Interviewer: What chemical problem does this site pose?

Designer: A binder has to cover nonpolar side chains while accommodating the charged ones beside them. The target, a Nudix hydrolase domain-containing protein, presents strands bearing proline, valine and isoleucine, next to a loop and helices with acidic and basic residues. The binder is a 71-residue minibinder. Every structure and effect on binding here is a computed prediction, not a measurement.

Interviewer: The target sequence is: MPVTGDQIAALPLRWEGDGSVSVLMVTSRDTGRWVMPKGWEMDGKKPWHAAEIEALEEAGAKGHIGRDCIGTYRYPKIMGDGRVIPCRVRVYPMVVEELLRDWKERKQRVRKWFTPKAAAKRVDEQELADLLMTLHKKPTRQSALRTLLKAVG

The starting binder, our first working design, is: QPDKGVLTDPQFLQHFLTFIPQYAARRNAAAIDDGMSPGDADVAVTPENDPYLRDLVRTAEELRERIRRRQ

Folding the sequences together gives this model.
């Protein structure tokens, strides 16, 4: 029986000043398709802290990670041995304060800002696209974003 | 916390059967939005031209056979 994989992702955000947000995405090292920075849960670390690490390593993004999961999505993941397992990804919002010009995976990934609608069109997973669409027009309807905004002032 | 997310084979197959057509549709739509004209988008995403989709279809077939053997 396959065991569901547990992954975490960062949803790195930038406020555009008109009440809208942009989402930072990266290309997958394996496929070149657009994804959120993500990885496995890390032993001894909170899931939002693991997501913050992935954002730094994969996208060169630094800032403030929210502790409230903004949503989840599922996808079939191909493991290194060829097995396919069901994965659940918990997504944590992050306000980006700095993009590093040199970062761990710079040579392996492209990063780019998208509107939530454009990001939703580019991801492979319908559930992730649906989550991204919740940020279209009025992102502050998301309670996890309101909580994060209060924390950063 | 409550749910560790272990799926039975039928639940996993159901996830595959939902995901696969959504994935293919999204890949085709994304190619057009990235500036490909209808004439340039001459090949739909298929298991023959997309290794990820190929692996998903193969796994779904293996799950279906495993479920059949248990009946």
């Amino acid at each position: 029986m396959p065991v569901t994989g547990d992954q975490i992702a960062a949803l790195p955000l930038r406020w555009e000043g008109d009440g809208s947000v942009s989402v930072l995405m990266v290309t997958s090292r394996d496929t070149g398709r657009w994804v959120m920075p993500k990885g496995w849960e890390m032993d001894g670390k909170k899931p939002w802290h693991a997501a913050e690490i992935e954002a730094l390593e994969e996208a060169g993004a630094k800032g403030h990670i929210g502790r409230d999961c903004i949503g989840t999505y599922r996808y079939p993941k191909i493991m290194g041995d060829g097995r396919v397992i069901p994965c659940r990804v918990r997504v944590y919002p992050m306000v980006v304060e700095e993009l590093l010009r040199d970062w761990k995976e710079r040579k392996q990934r492209v990063r780019k800002w998208f509107t939530p609608k454009a990001a939703a069109k580019r991801v492979d997973e319908q559930e992730l696209a649906d989550l991204l669409m919740t940020l279209h027009k009025k992102p502050t309807r998301q309670s996890a974003l309101r909580t994060l905004l209060k924390a950063v002032g | 916390q409550p749910d560790k997310g272990v799926l039975t084979d039928p639940q996993f197959l159901q996830h595959f059967l939902t995901f696969i057509p959504q994935y293919a549709a999204r890949r085709n739509a994304a190619a057009i939005d990235d500036g490909m004209s209808p004439g340039d988008a001459d090949v739909a995403v298929t298991p023959e031209n997309d290794p990820y989709l190929r692996d998903l279809v193969r796994t779904a077939e293996e799950l279906r056979e495993r479920i059949r053997r248990r009946q």

If we introduce D55N, should we expect the binder to improve?

Designer: No, expect no meaningful change. Asp55, in the binder's third helix, rests against target Ile78, and asparagine does the same. That contact apparently has no need of the negative charge. The working design keeps aspartate.

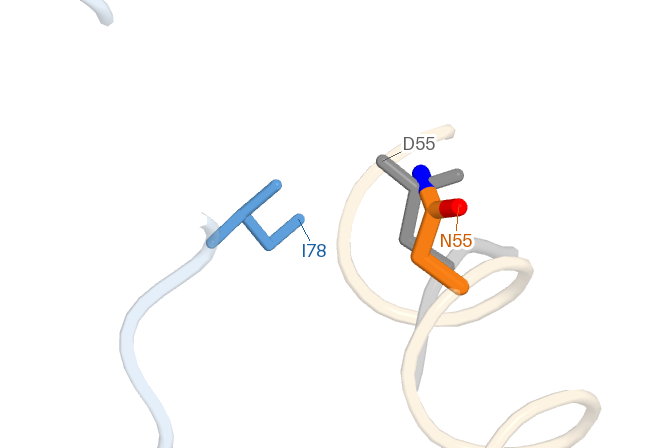
D55N beside target Ile78, with the old side chain in gray, the new one in orange and the target in blue. The close-ups each come from a single predicted structure, whose polar contacts are dashed; a bond that most other predictions lack is treated as absent in the text.

Interviewer: Describe how the Q22F variant binds compared with the working design.

Designer: It is predicted to bind more weakly. Gln22, in the binder's first helix, lies against target Gln126, while phenylalanine also reaches Asp124 and Glu125. Binder Arg26 loses its hold on target Gln126, including a hydrogen bond, and picks up the backbone of target Lys121. Binder Arg27 gains a salt bridge to target Asp124. Those gains may not repay the lost bond and the cost of putting a nonpolar ring against acidic residues. Gln22 stays.

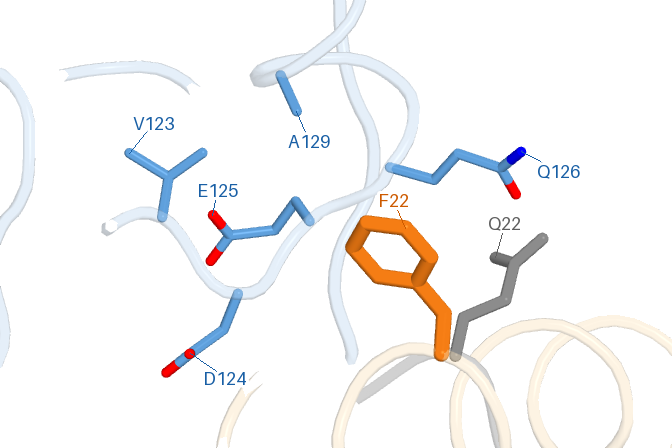
Q22F with target Val123, Asp124, Glu125, Gln126 and Ala129.

Interviewer: In which direction does Y23R push binding?

Designer: Sharply downward, in the prediction. Tyr23 on the binder's first helix sits against target Asp124. With arginine, the binder cannot be placed reliably, so there are no new contacts to interpret. Possibly the flat ring provides a fit that a flexible side chain cannot, or nearby target Arg33 repels the added charge. We keep tyrosine.

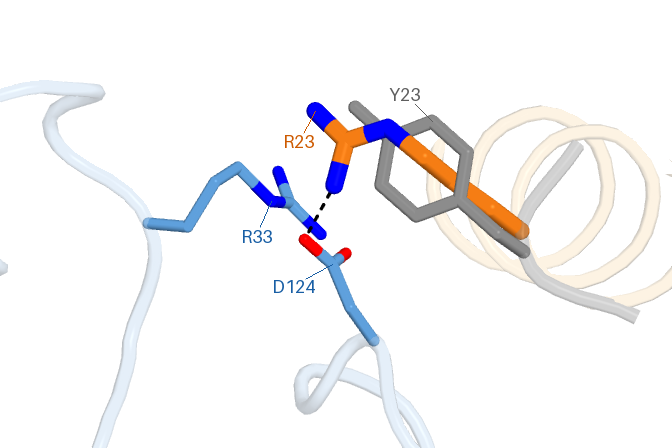
Y23R with target Arg33 and Asp124.

Interviewer: Is binding diminished in the D50Q variant?

Designer: Yes, it is predicted to be diminished. Neither aspartate nor glutamine at this binder loop position touches the target consistently. Elsewhere, binder Phe12 loses contact with target Val84, but that is thin evidence for a cause. The negative charge or the loop's shape may matter. Asp50 stays.

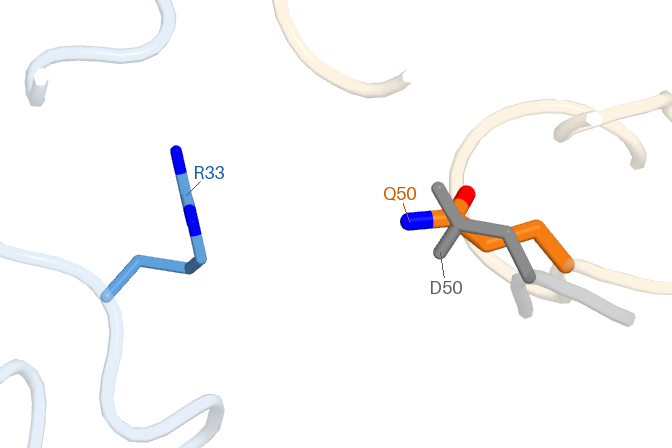
D50Q with target Arg33.

Interviewer: Is the H15F variant better, worse or the same as the working design?

Designer: Better, as modelled. His15, on the binder's first helix, contacts just target Arg74. Phenylalanine keeps that contact and extends across target Tyr75, Pro76 and Pro86. A nonpolar ring probably suits these proline and tyrosine surfaces better than the smaller, polar histidine. The gain comes even though binder Phe12 again parts from target Val84. H15F enters the working design.

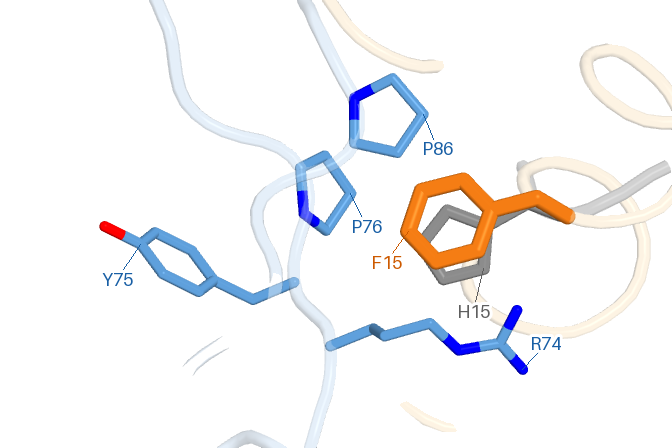
H15F with target Arg74, Tyr75, Pro76 and Pro86.

Interviewer: I'm thinking about D55A. Worth it?

Designer: Not for binding; no change is expected. Where binder Asp55 leans on target Ile78, alanine only grazes Ile78 and Val84, and binder Phe12 loses contact with target Ile85. As with asparagine, the aspartate seems to contribute little that is missed. The change is not carried forward.

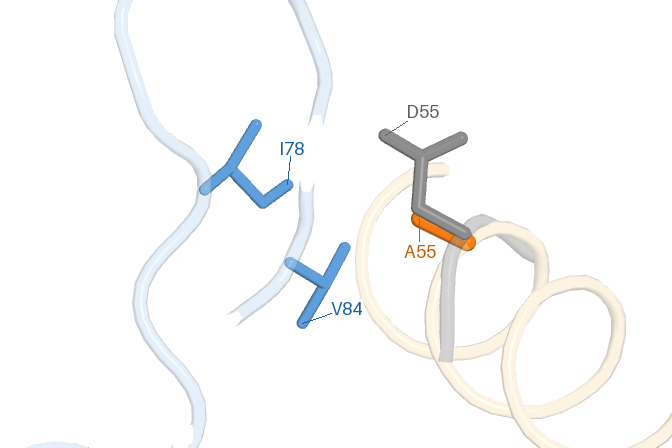
D55A with target Ile78 and Val84.

Interviewer: Should we expect an improvement from V6A?

Designer: No, expect much the same binding. Val6, in the binder's opening loop, brushes target Pro2 and Val3, and alanine brushes target Pro2 and Thr4. With such light contact, there is presumably little to lose by shortening the side chain. Valine remains.

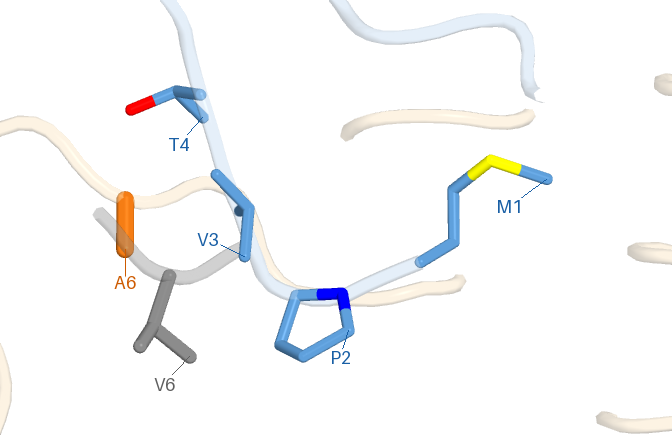
V6A with target Met1, Pro2, Val3 and Thr4.

Interviewer: How does the F16L variant bind compared with the working design?

Designer: More tightly, according to the prediction. Phe16 on the binder's first helix touches target Pro76 and Val84. Leucine keeps only Pro76, while binder Phe12 regains its contact with Val84. The smaller side chain may let its neighbours settle better against the strands, so a residue can touch less and still help the whole interface. F16L joins H15F in the working design.

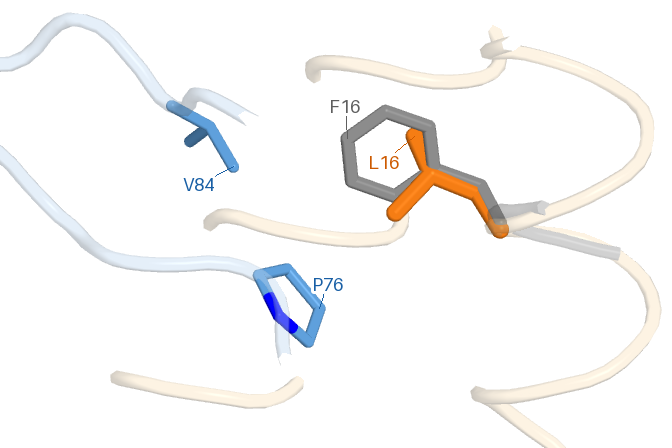
F16L with target Pro76 and Val84.

Interviewer: With Leu16 now in the binder, which way does D55A push binding?

Designer: Nowhere; predicted binding stays put. In this round alanine holds the contact with target Ile78 just as aspartate does. Neither charge nor length seems important among the side chains tried here, and Asp55 stays.

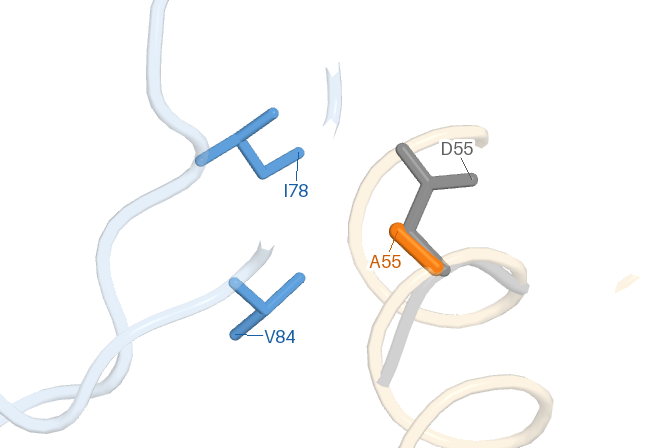
D55A in the Leu16 binder, with target Ile78 and Val84.

Interviewer: Does A30Y diminish binding?

Designer: No, computed binding is undiminished, though no better. Ala30 on the binder's first helix only skims target Lys121, whereas tyrosine lies against target Arg122. A backbone hydrogen bond also appears between binder Gly5 and target Thr4. The contacts do not explain why these additions bring no benefit. We keep alanine.

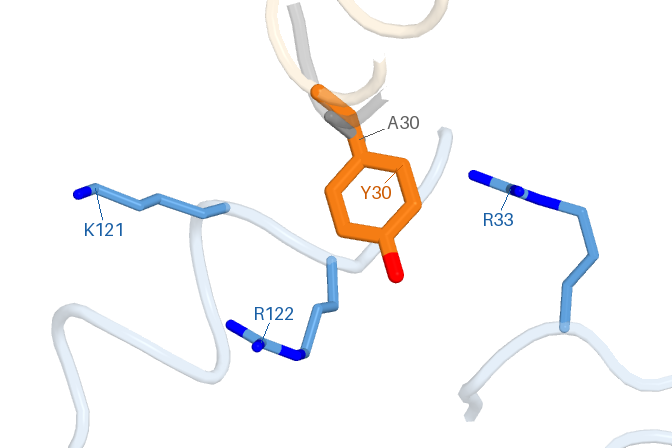
A30Y with target Arg33, Lys121 and Arg122.

Interviewer: Is F15M better, worse or the same for binding?

Designer: The same, by prediction. Methionine at binder position 15 covers target Arg74, Tyr75, Pro76 and Pro86, as phenylalanine does. This suggests that the patch asks for nonpolar character and reach, which a long flexible side chain can supply as well as a ring. Phe15 remains.

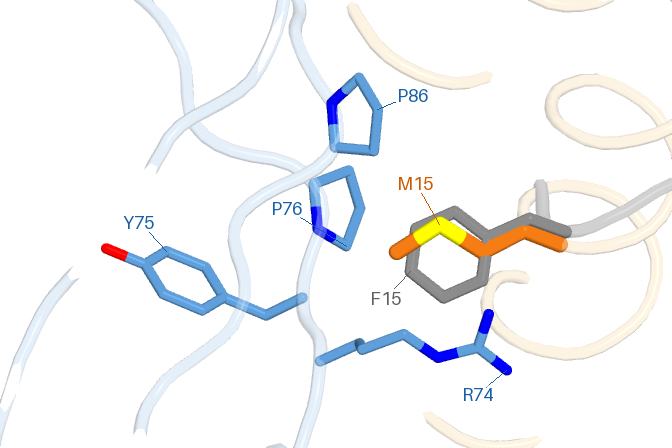
F15M with target Arg74, Tyr75, Pro76 and Pro86.

Interviewer: What about L7V? Is it worth making?

Designer: Not for binding, which is expected to hold level. Leu7 in the binder's opening loop meets target Pro86, and valine still reaches it. Either branched nonpolar side chain appears adequate, so leucine stays.

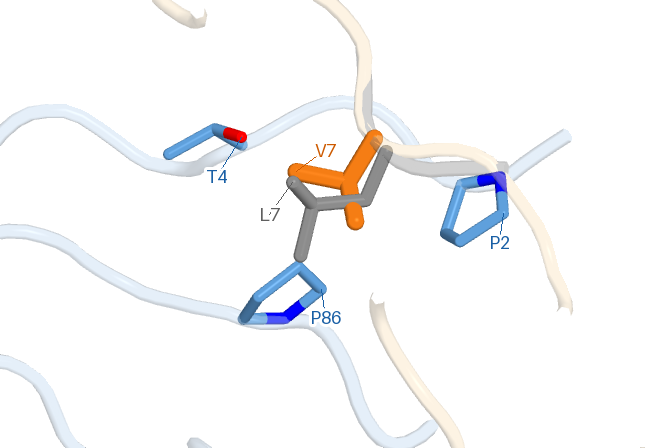
L7V with target Pro2, Thr4 and Pro86.

Interviewer: If we introduce F15L, should the binder improve?

Designer: No, expect a decline. Leucine retains target Arg74 and Tyr75 but lets go of Pro76 and Pro86. The surroundings shift too: binder Phe19 trades target Tyr75 for Asp124, and binder Arg26 loses its packing with target Gln126 and its hydrogen bond to the Ala120 backbone. Binder Tyr23 and Tyr52 gain contacts with target Arg33 and Thr31, respectively, apparently without compensating. Histidine and leucine both miss the prolines that phenylalanine and methionine touch, so reach probably matters alongside nonpolar character. We keep Phe15.

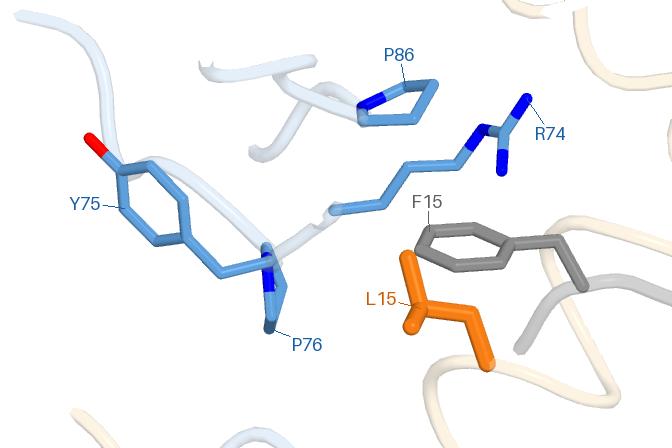
F15L with target Arg74, Tyr75, Pro76 and Pro86.

Interviewer: Describe how the N28R variant binds relative to the working design.

Designer: It is predicted to bind more tightly. Position 28 is on the binder's first helix, and neither asparagine nor arginine makes lasting contact with the target, so the contacts leave the gain unexplained. Arginine generally favors a helix more than asparagine does and might steady this one, but that is conjecture. N28R is carried forward.

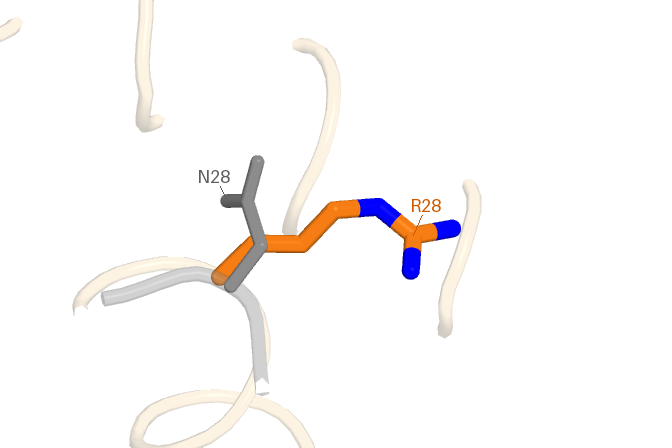
N28R, with no target residue near enough to be drawn.

Interviewer: In which direction does F12W move binding?

Designer: Neither way, as computed. Phe12, early in the binder's first helix, nestles among target Pro2, Val84, Ile85 and Pro86. Tryptophan keeps them all and adds Pro76. There seems to be room for the larger ring, but other binder residues already cover that proline, perhaps leaving little to gain. Phenylalanine stays.

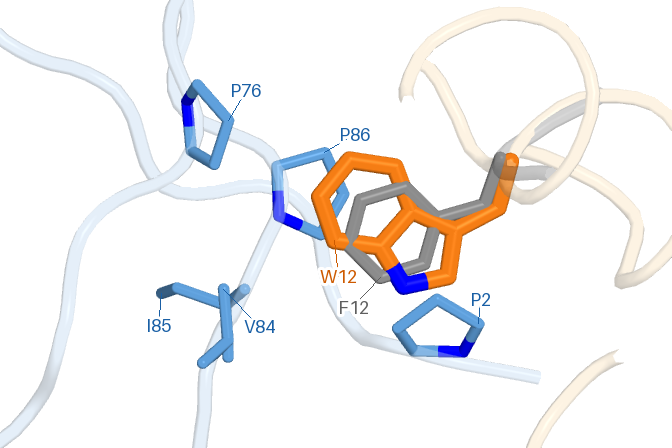
F12W with target Pro2, Pro76, Val84, Ile85 and Pro86.

Interviewer: Is binding diminished in the K4A variant?

Designer: No, it is predicted to be about the same. Neither lysine nor alanine at this spot in the binder's opening loop engages the target steadily. Binder Asp3 comes close to the similarly charged target Asp6, with no evident overall penalty. Lys4 remains.

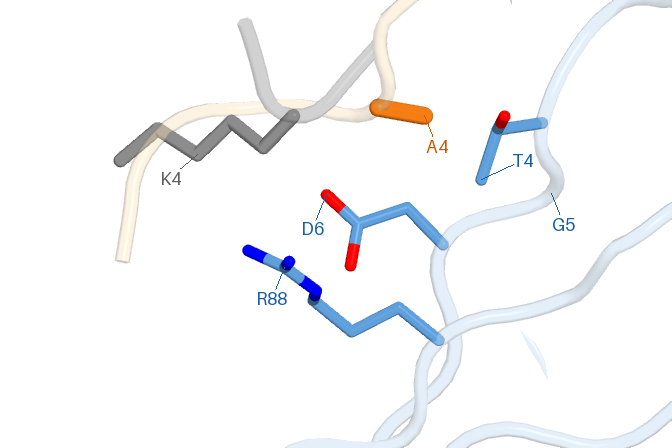
K4A with target Thr4, Gly5, Asp6 and Arg88.

Interviewer: Is D34A better, worse or the same as the working design?

Designer: The same, as modelled. Asp34 on the binder's first helix forms a salt bridge with target Arg122, and alanine gives it up without making a regular contact of its own. Surface salt bridges often contribute little because water also satisfies both charges, which may be the case here. Asp34 stays.

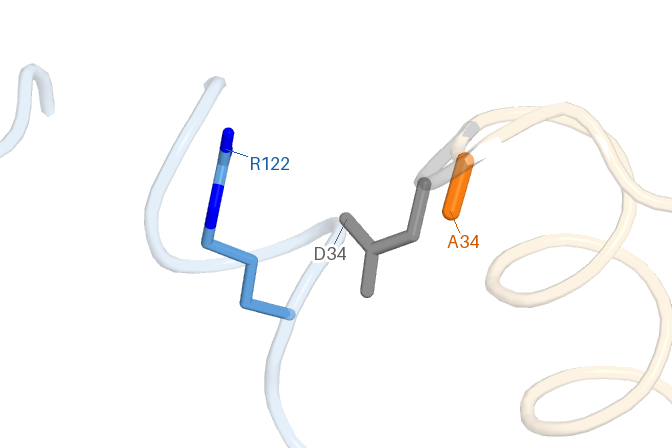
D34A with target Arg122.

Interviewer: Which design comes out best overall?

Designer: The one combining H15F, F16L and N28R. It is predicted to bind far better than the start, and its interface is modelled with confidence. Its sequence is: QPDKGVLTDPQFLQFLLTFIPQYAARRRAAAIDDGMSPGDADVAVTPENDPYLRDLVRTAEELRERIRRRQ

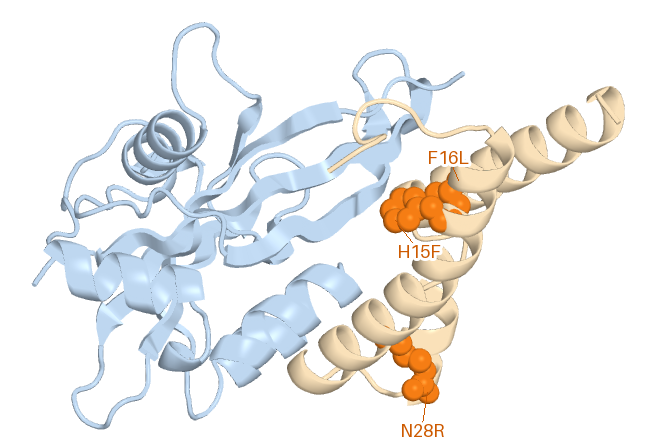
The whole final complex, with the target in pale blue, the binder in pale orange and the side chains changed by H15F, F16L and N28R as orange spheres.

Interviewer: What does this target want from a binder?

Designer: The predictions favor a fitted nonpolar face over the target's strands, around Tyr75, Pro76, Val84 and Pro86. Binder positions 12, 15, 16 and 19 supply most of it. Position 12 accepts phenylalanine or tryptophan, 15 does best with phenylalanine or methionine, and 16 prefers leucine to phenylalanine. Phe19 is never varied, nor are the supporting binder residues Tyr52, Leu56 and Thr59, so their roles are inferred from contacts alone.

On the polar side, the predictions favor keeping binder Gln22, Tyr23 and Asp50. In the final model, Gln22 lies against target Gln126, Tyr23 rests on target Asp124 and hydrogen-bonds to target Arg33, and Asp50 forms a salt bridge with that same arginine, a possible clue to why glutamine fares worse there. Binder Arg26 adds hydrogen bonds to target Gln126 and the backbone of Ala120 and Val123. Arginine is also favored at binder position 28, despite lacking a steady target partner.

The predictions argue against phenylalanine at binder position 22, glutamine at 50, histidine or leucine at 15, and above all arginine at 23. They are indifferent to the changes tried at 4, 6, 7, 30, 34 and 55, so simply adding contact is no assurance of better predicted binding.